The target is a DUF5615 domain-containing protein from Halobacteria.

Target sequence: MITFCTDEHVPSVFITTLRSNDYDVVRATDVFGEGTDDAQLLEYCGEHDRILLTHDKKDFSGTIGETVAHAGIVIYTDPVFLRRDPETAVRTLDRIFDHYPQKELANKRIWLDQWRT

Starting nanobody, numbered sequentially along the chain: QVQLVESGGGLVQPGGSLRLSCAASGFSLDNYDVNWYRQVPGQGLEWVTSINDDGYSSYADSVKGRFTVSRDNPKSTVSLQMNSLKPEDTGVYYCMALDTDDPQDYHWGQGTQVTVSS

Co-folded model of the target and the binder:
């Protein structure tokens, strides 16, 4: 079972769809409430062996994602995809994990967009 | 006034080319990710391509190799070069700009019509 943590901006319909497809998902707001510091969130995900799913935040696609140890980051540029076509978005994630065991994502950033068809 | 405006659509024969533009007015596209979608008659909204704020781009399989997205941040524009156009590419093309610092701060264009027909 692949384990995720999501930031507060991931659409609720996508979280529900992930959970219905055997993904184990924790929301950042359930752990920290609103306004969680990006480095703190990423550190939490690393300590709990959870892949962070987030939009293209400058910090996660840049310096923090390069310097803070973590369990992997999956980044998307298109929130409409997650909201309007959540089943296809889950199939896109399935393709990623068909190629990479979850443990191989440690300290890596994966762009969901590159796996879309 | 803050706007995102598409232009460059039109009527073209199969095998032809068009260049669409997505221009920000009243704000800068620095720090914005841009996605292109199309509304094809009889179907829902279809994702075409994305380009992140650093220029990293991705394409739907149906357009890969034929379409090229690029950005010119000083001019606050993103361009979509469409080559080898097919009738299946007919639709209304929309761009959407998403702020990488605030994903609730995003803008949609009004769309530009592309018609590929003999």
């Amino acid at each position: 079972m692949i384990t995720f943590c999501t930031d507060e901006h991931v659409p609720s319909v996508f979280i529900t769809t992930l959970r219905s497809n055997d993904y184990d998902v924790v929301r950042a707001t359930d752990v920290f409430g609103e306004g969680t510091d990006d480095a703190q969130l990423l550190e939490y995900c690393g300590e709990h062996d959870r892949i962070l799913l987030t939009h293209d935040k400058k910090d996660f696609s840049g310096t923090i994602g390069e310097t803070v140890a973590h369990a992997g980051i999956v980044i998307y540029t298109d929130p409409v995809f997650l909201r309007r076509d959540p089943e296809t978005a889950v199939r896109t994630l399935d393709r990623i994990f068909d190629h990479y065991p979850q443990k191989e994502l440690a300290n890596k950033r994966i762009w969901l967009d590159q796996w879309r068809t | 006034q803050v706007q995102l405006v598409e232009s460059g659509g039109g009527l073209v024969q199969p095998g032809g080319s068009l260049r669409l533009s997505c221009a920000a007015s009243g704000f800068s596209l620095d720090n914005y990710d841009v996605n292109w979608y199309r509304q094809v008659p009889g179907q829902g909204l279809e994702w075409v391509t994305s380009i992140n704020d650093d220029g990293y781009s991705s394409y739907a399989d149906s357009v890969k190799g034929r379409f090229t997205v690029s950005r010119d941040n000083p001019k606050s524009t993103v361009s979509l070069q469409m080559n080898s156009l097919k009738p299946e590419d007919t639709g209304v093309y929309y761009c959407m700009a998403l702020d990488t610092d605030d994903p609730q701060d995003y803008h949609w264009g009004q769309g530009t019509q592309v018609t590929v027909s003999s």

All structures and mutation effects here are computed predictions, and none comes from an experiment.

Q: What does P103A, in the nanobody's CDR3, do to the starting design?

A: It is predicted to destabilize the complex severely. P103 rests against the target's H9 and H55, and with alanine the binder cannot be placed reliably. Proline's ring may supply both contact surface and loop rigidity. The starting design remains the parent, the best so far and the base for the next round.

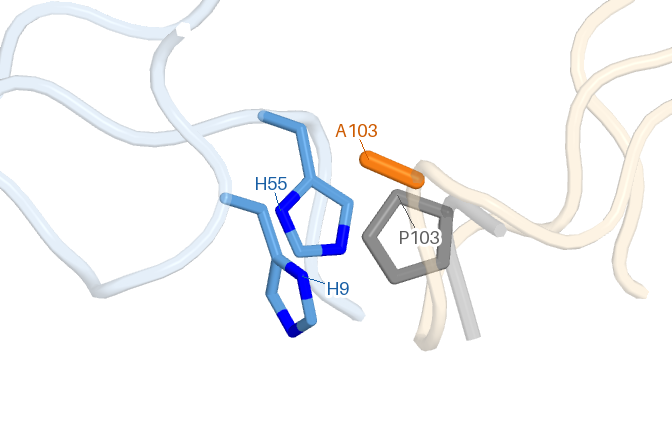
P103A is overlaid on the parent's pose, with the old side chain gray, the new one orange, and target residues H9 and H55 blue. Only one of the repeated predictions is pictured each time, with dashes for its possible hydrogen bonds; the text counts only contacts that most of the models share.

Q: How does D33H fare in CDR1?

A: Predicted affinity is lower, so D33 stays. The aspartate touches the target's T77 and the similarly charged D56. Histidine might ease that repulsion, but it yields no dependable binding geometry, perhaps because its ring fits poorly.

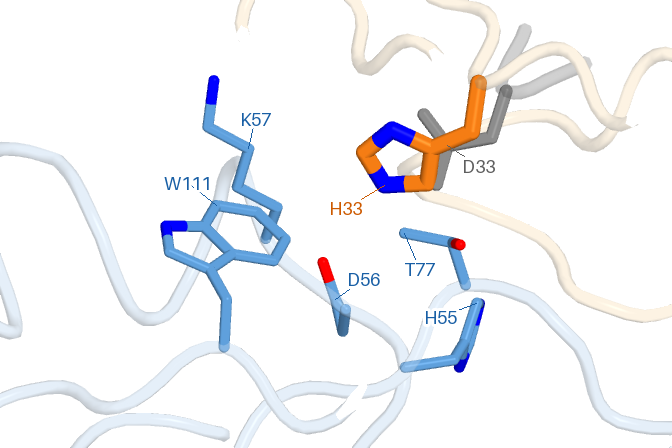
D33H is shown among target residues H55, D56, K57, T77 and W111.

Q: What about M96I, at the base of CDR3?

A: This is a large predicted loss and is discarded. M96 only grazes the target's D78 and V80, yet isoleucine leaves the binder's placement uncertain. Such faint contacts do not explain the result.

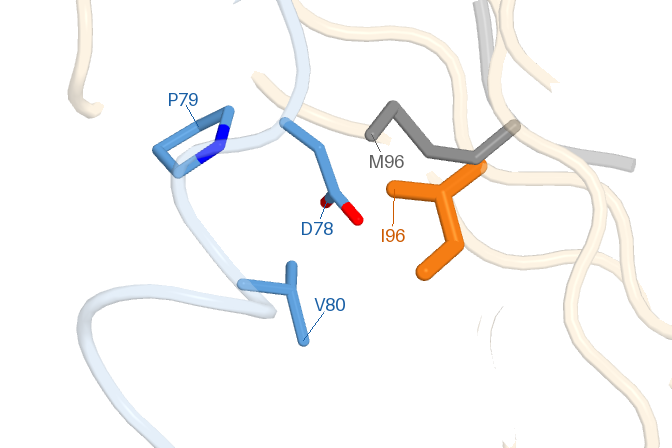
M96I appears beside target residues D78, P79 and V80.

Q: What happens when Y56W swaps one aromatic for another in CDR2?

A: The variant is expected to be a weaker binder, and the parent stands. Y56 lies against the target's W111 and Q114 and hydrogen-bonds to the latter. Tryptophan gives no convincing pose, possibly because it is bulkier and lacks the hydroxyl.

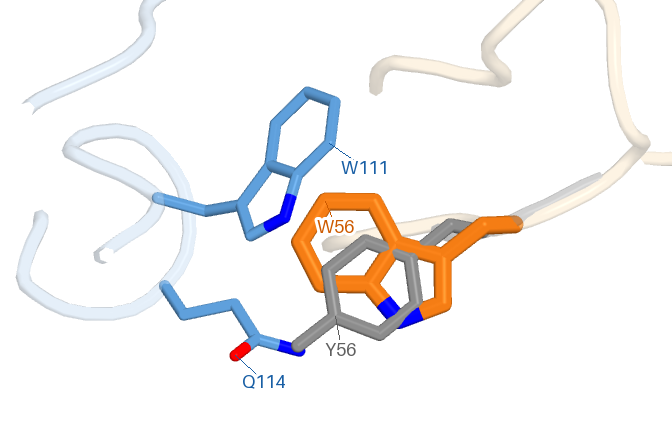
Y56W is drawn with target residues W111 and Q114.

Q: How does N31D/D33N/S58A, spanning CDR1 and CDR2, compare?

A: It is a predicted gain and becomes the parent. D31 turns a hydrogen bond with the target's K58 into a salt bridge. N33 still touches target T77 but puts no negative charge beside target D56. A58 gives up a hydrogen bond to the target's Q114 and nestles against its W111, D113 and Q114.

Elsewhere, CDR3 gains backbone hydrogen bonds to target H55 and K57, while binder Y56 loses its hold on Q114. No single mutation can be given the credit.

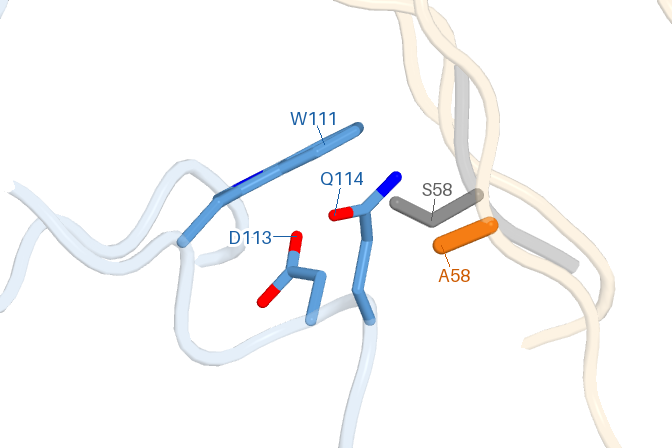
S58A is shown with target residues W111, D113 and Q114.

Q: Where does D53W/T100D/D101K, in CDR2 and CDR3, lead?

A: Predicted affinity is far lower, and all three are dropped. In the parent, D53 forms a salt bridge with target K57, while the backbones of T100 and D101 bond to target K57 and H55, respectively. Lysine at 101 might seem suited to the target's nearby D56 and D59, but the variant has no trustworthy pose, and the cause cannot be singled out.

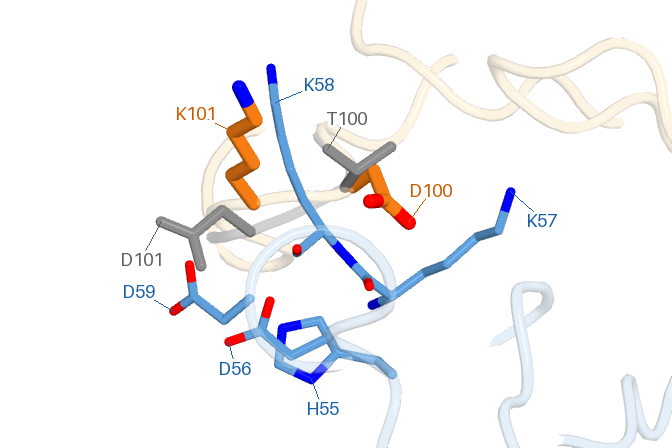
T100D and D101K are overlaid on the parent's pose near target residues H55 through D59.

Q: What does Y106E do in CDR3?

A: It is expected to help and is carried forward. The tyrosine has no steady target contact, whereas glutamate forms a salt bridge with the target's R83. The backbone hydrogen bonds from binder T100 and D101 are lost. The benefit could come from the new charge pair, from removing the tyrosine, or from both.

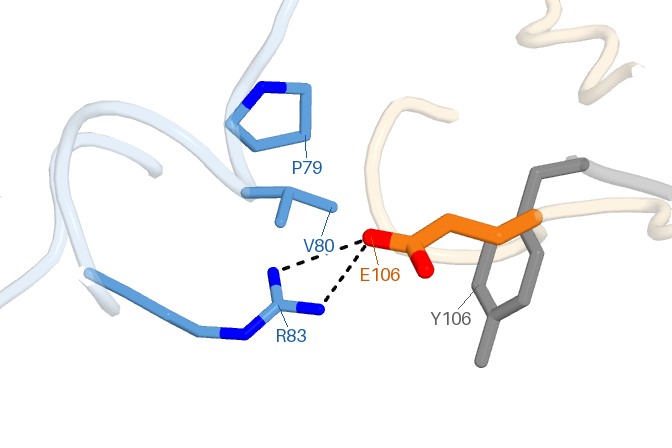
Y106E appears with target residues P79, V80 and R83.

Q: And N35R/N52I/P103I, with one mutation in each CDR?

A: The set is expected to hurt badly and is not kept. In the parent, N35 bonds to the backbone of target T77 and touches D78, N52 meets target W111, and P103 meets target H9 and H55. No clear pose emerges for the variant, perhaps because larger side chains crowd these sites.

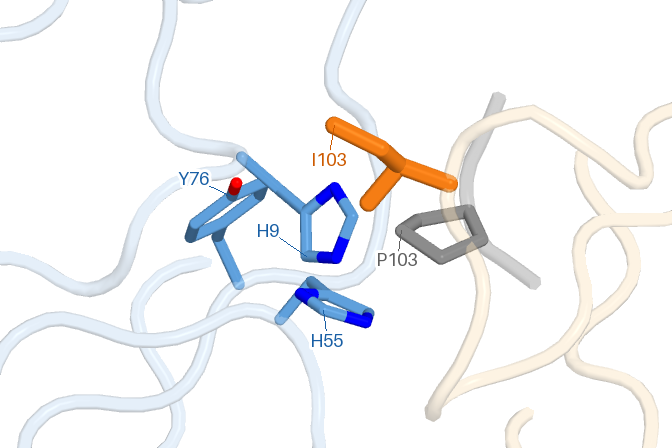
P103I is overlaid on the parent's pose beside target residues H9, H55 and Y76.

Q: What if N33D restores the original CDR1 aspartate?

A: Predicted affinity is higher, making this the new parent. D33 keeps the contact with target T77 and again presses against target D56, despite their like charges. The closer fit may outweigh the repulsion. This suggests that the earlier triple mutation gained in spite of D33N.

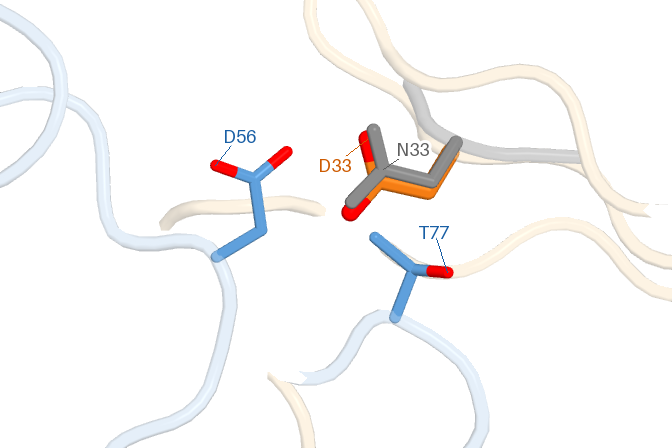
N33D is drawn with target residues D56 and T77.

Q: How does D33E/Y56F/Q104H, spread over the three CDRs, turn out?

A: It is expected to be a much weaker binder, so the parent stays. D33 contacts target D56 and T77, Y56 contacts target W111, and Q104 contacts target H9. The variant cannot be positioned with confidence, so the blame could lie with the longer acid, the missing hydroxyl or the new ring.

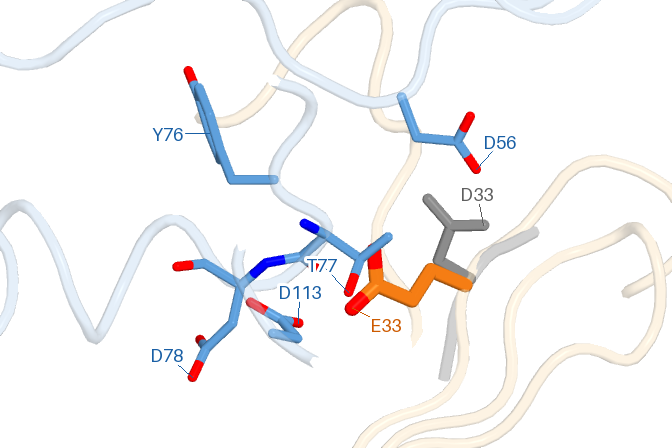
D33E is overlaid on the parent's pose among target residues D56, Y76, T77, D78 and D113.

Q: What is the effect of D53Y in CDR2?

A: Predicted affinity is essentially unchanged, and the parent is retained. Here D53 forms a salt bridge with target K58 but sits near the negative target D56. Tyrosine lies against both and hydrogen-bonds to target S61, apparently an even trade.

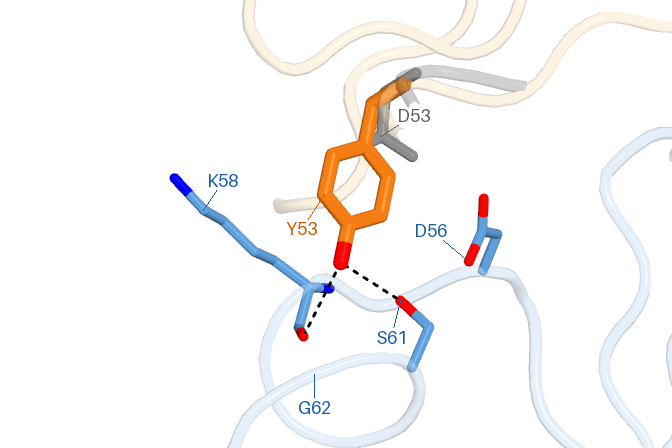
D53Y is shown with target residues D56, K58, S61 and G62.

Q: What follows from A58G, also in CDR2?

A: A large predicted loss follows, so alanine stays. Its methyl group fits against the target's W111, D113 and Q114, whereas glycine scarcely reaches D113. Binder S50 also loses contact with W111, though binder N52 gains a hydrogen bond to target D56. Lost packing and a looser backbone are plausible causes.

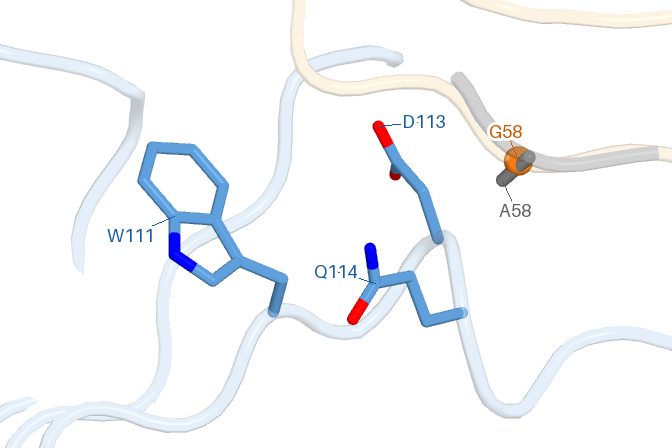
A58G appears beside target residues W111, D113 and Q114.

Q: What if D53Y returns with two CDR3 mutations, as D53Y/L98V/D105E?

A: The combination is predicted to stabilize the complex and becomes the parent. Y53 again lies against target D56 and K58 and bonds to S61. V98 touches target P79 as leucine did, and position 105 still has no steady partner.

Nearby, binder Y37 and N52 gain hydrogen bonds to target R116 and D56, and binder N35 shifts its bond from the backbone of target T77 to the side chain. Some packing on target V80 and W111 is lost. Since D53Y alone is neutral, the gain seems to need at least one CDR3 mutation.

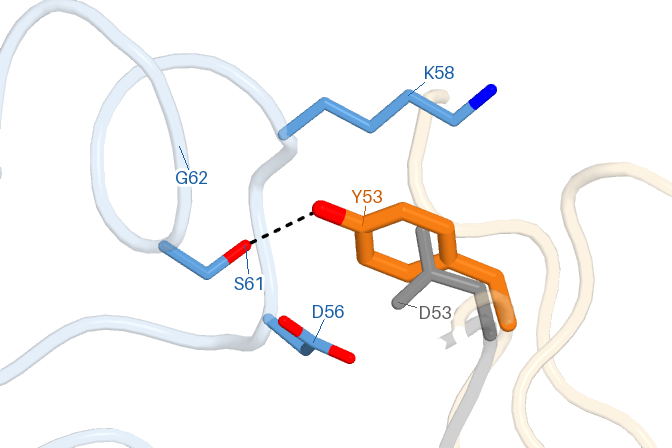
D53Y is drawn among target residues D56, K58, S61 and G62.

Q: How does D31S/D33Q/E106Y, in CDR1 and CDR3, perform?

A: Predicted affinity falls sharply, and the set is rejected. S31 loses the salt bridge to target K58, and Y106 loses the one to target R83 while still touching V80. Q33 keeps target T77 but leaves D56. Hydrogen bonds to target T77 and R116 also vanish, so several losses probably add up.

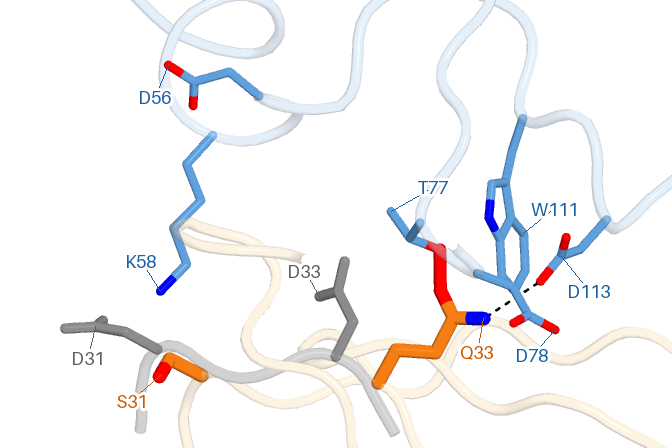
D31S and D33Q are shown with target residues including D56, K58 and T77.

Q: What does S50I bring to CDR2?

A: It is predicted to destabilize the complex greatly, so serine stays. S50 hydrogen-bonds to target D113, while isoleucine merely presses against D113 and T77. Covering a carboxylate with a nonpolar group is likely costly. Neighboring contacts rearrange, and new salt bridges to target K57 and K58 do not compensate.

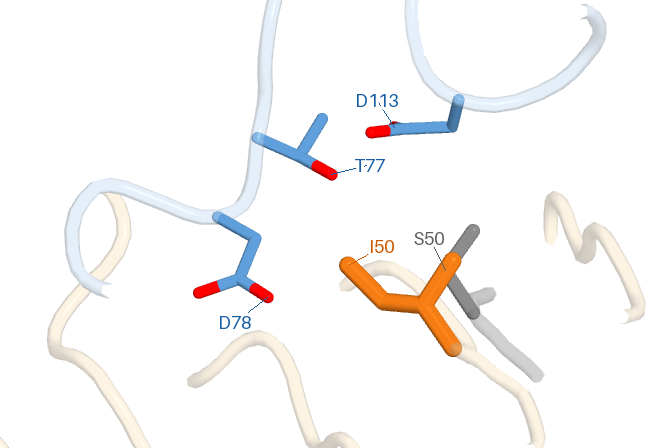
S50I appears with target residues T77, D78 and D113.

Q: What happens when M96K puts a charge at the base of CDR3?

A: It is expected to hurt and is set aside. Lysine gains a salt bridge with target D78 but gives up methionine's contact with target V80. Binder E106 also leaves V80, and hydrogen bonds to target R116 and H9 disappear. Given the isoleucine result, this site seems to prefer an unbranched nonpolar chain.

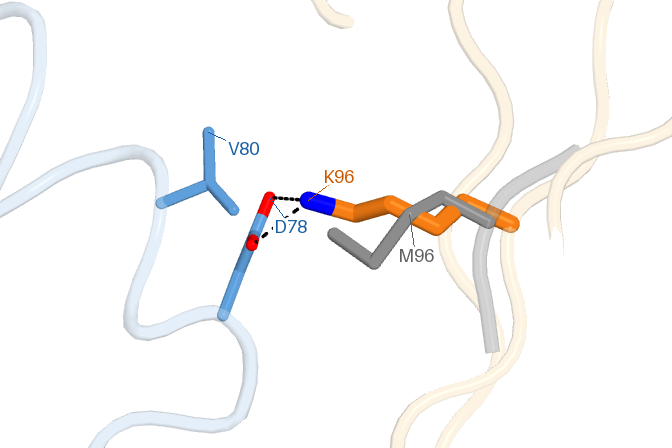
M96K is drawn beside target residues D78 and V80.

Q: What about D33N/N52S/E106Y, across all three CDRs?

A: This is a predicted loss, and the parent holds. N33 keeps its packing and adds a hydrogen bond to the backbone of target D56. However, the shorter S52 loses its bond to D56, and Y106 cannot form the salt bridge with target R83. Bonds to target R116 and H9 go too, and each mutation's share is unresolved.

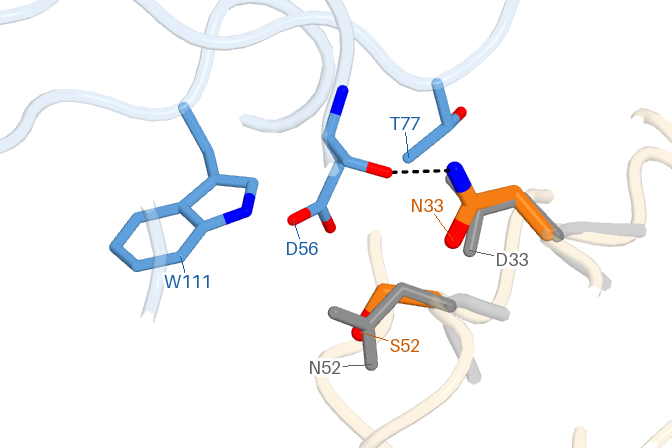
D33N and N52S are shown with target residues D56, T77 and W111.

Q: How does E106L in CDR3 compare with the parent?

A: Predicted affinity is about the same, and glutamate is kept. Leucine only brushes the target's P79 and V80, and the salt bridge to R83 is gone, along with hydrogen bonds to target R116 and H9. The contacts do not explain the tie, which suggests that this salt bridge is dispensable.

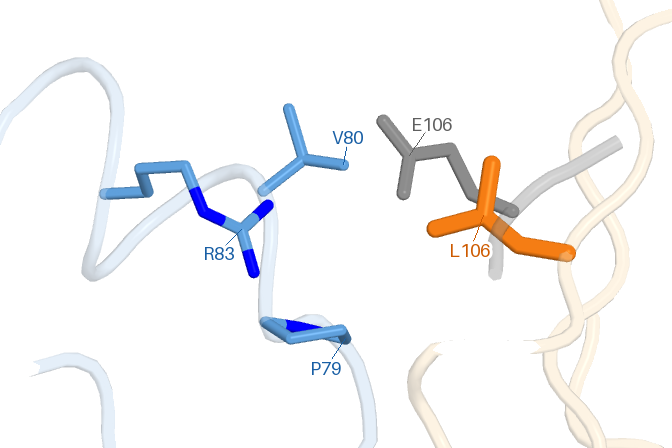
E106L appears near target residues P79, V80 and R83.

The best design overall carries N31D/D53Y/S58A/L98V/D105E/Y106E and is expected to be a much stronger binder than the starting nanobody, with a confidently modelled interface.

Final sequence: QVQLVESGGGLVQPGGSLRLSCAASGFSLDDYDVNWYRQVPGQGLEWVTSINYDGYSAYADSVKGRFTVSRDNPKSTVSLQMNSLKPEDTGVYYCMAVDTDDPQEEHWGQGTQVTVSS

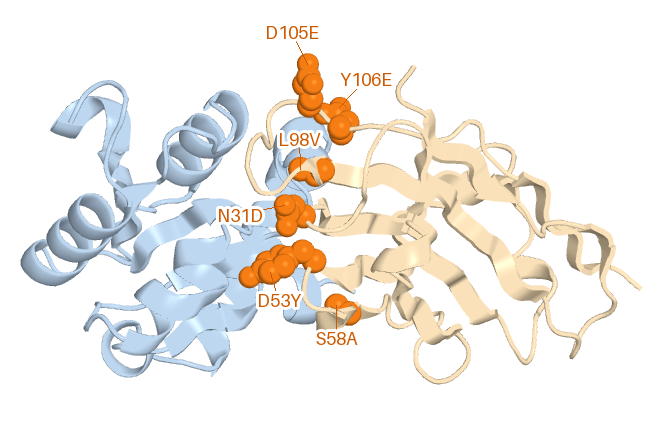
The whole final complex is shown with the target pale blue, the binder pale orange, and side chains that differ from the start as orange spheres.

Around the target's D56, K58 and T77, the predictions favor aspartates at binder positions 31 and 33, with hydrogen-bonding asparagines retained at 35 and 52. Position 53 accepts aspartate or tyrosine. At the target's W111, D113 and Q114, they favor a small hydroxyl at binder position 50, tyrosine at 56 and alanine's methyl at 58. The framework's Y37, W47 and D61 meet target D78, R116 and T117, though no round varies them.

In CDR3, the predictions favor proline at 103 against target H9 and H55, methionine at 96 against target V80, and a nonpolar residue at 98 against target P79. At 106, glutamate or leucine appears preferable to tyrosine. They argue against nonpolar bulk at 50, glycine at 58, larger side chains at 33 or 56, branching or charge at 96, and replacing P103, and they show that an extra salt bridge need not repay lost packing or hydrogen bonds.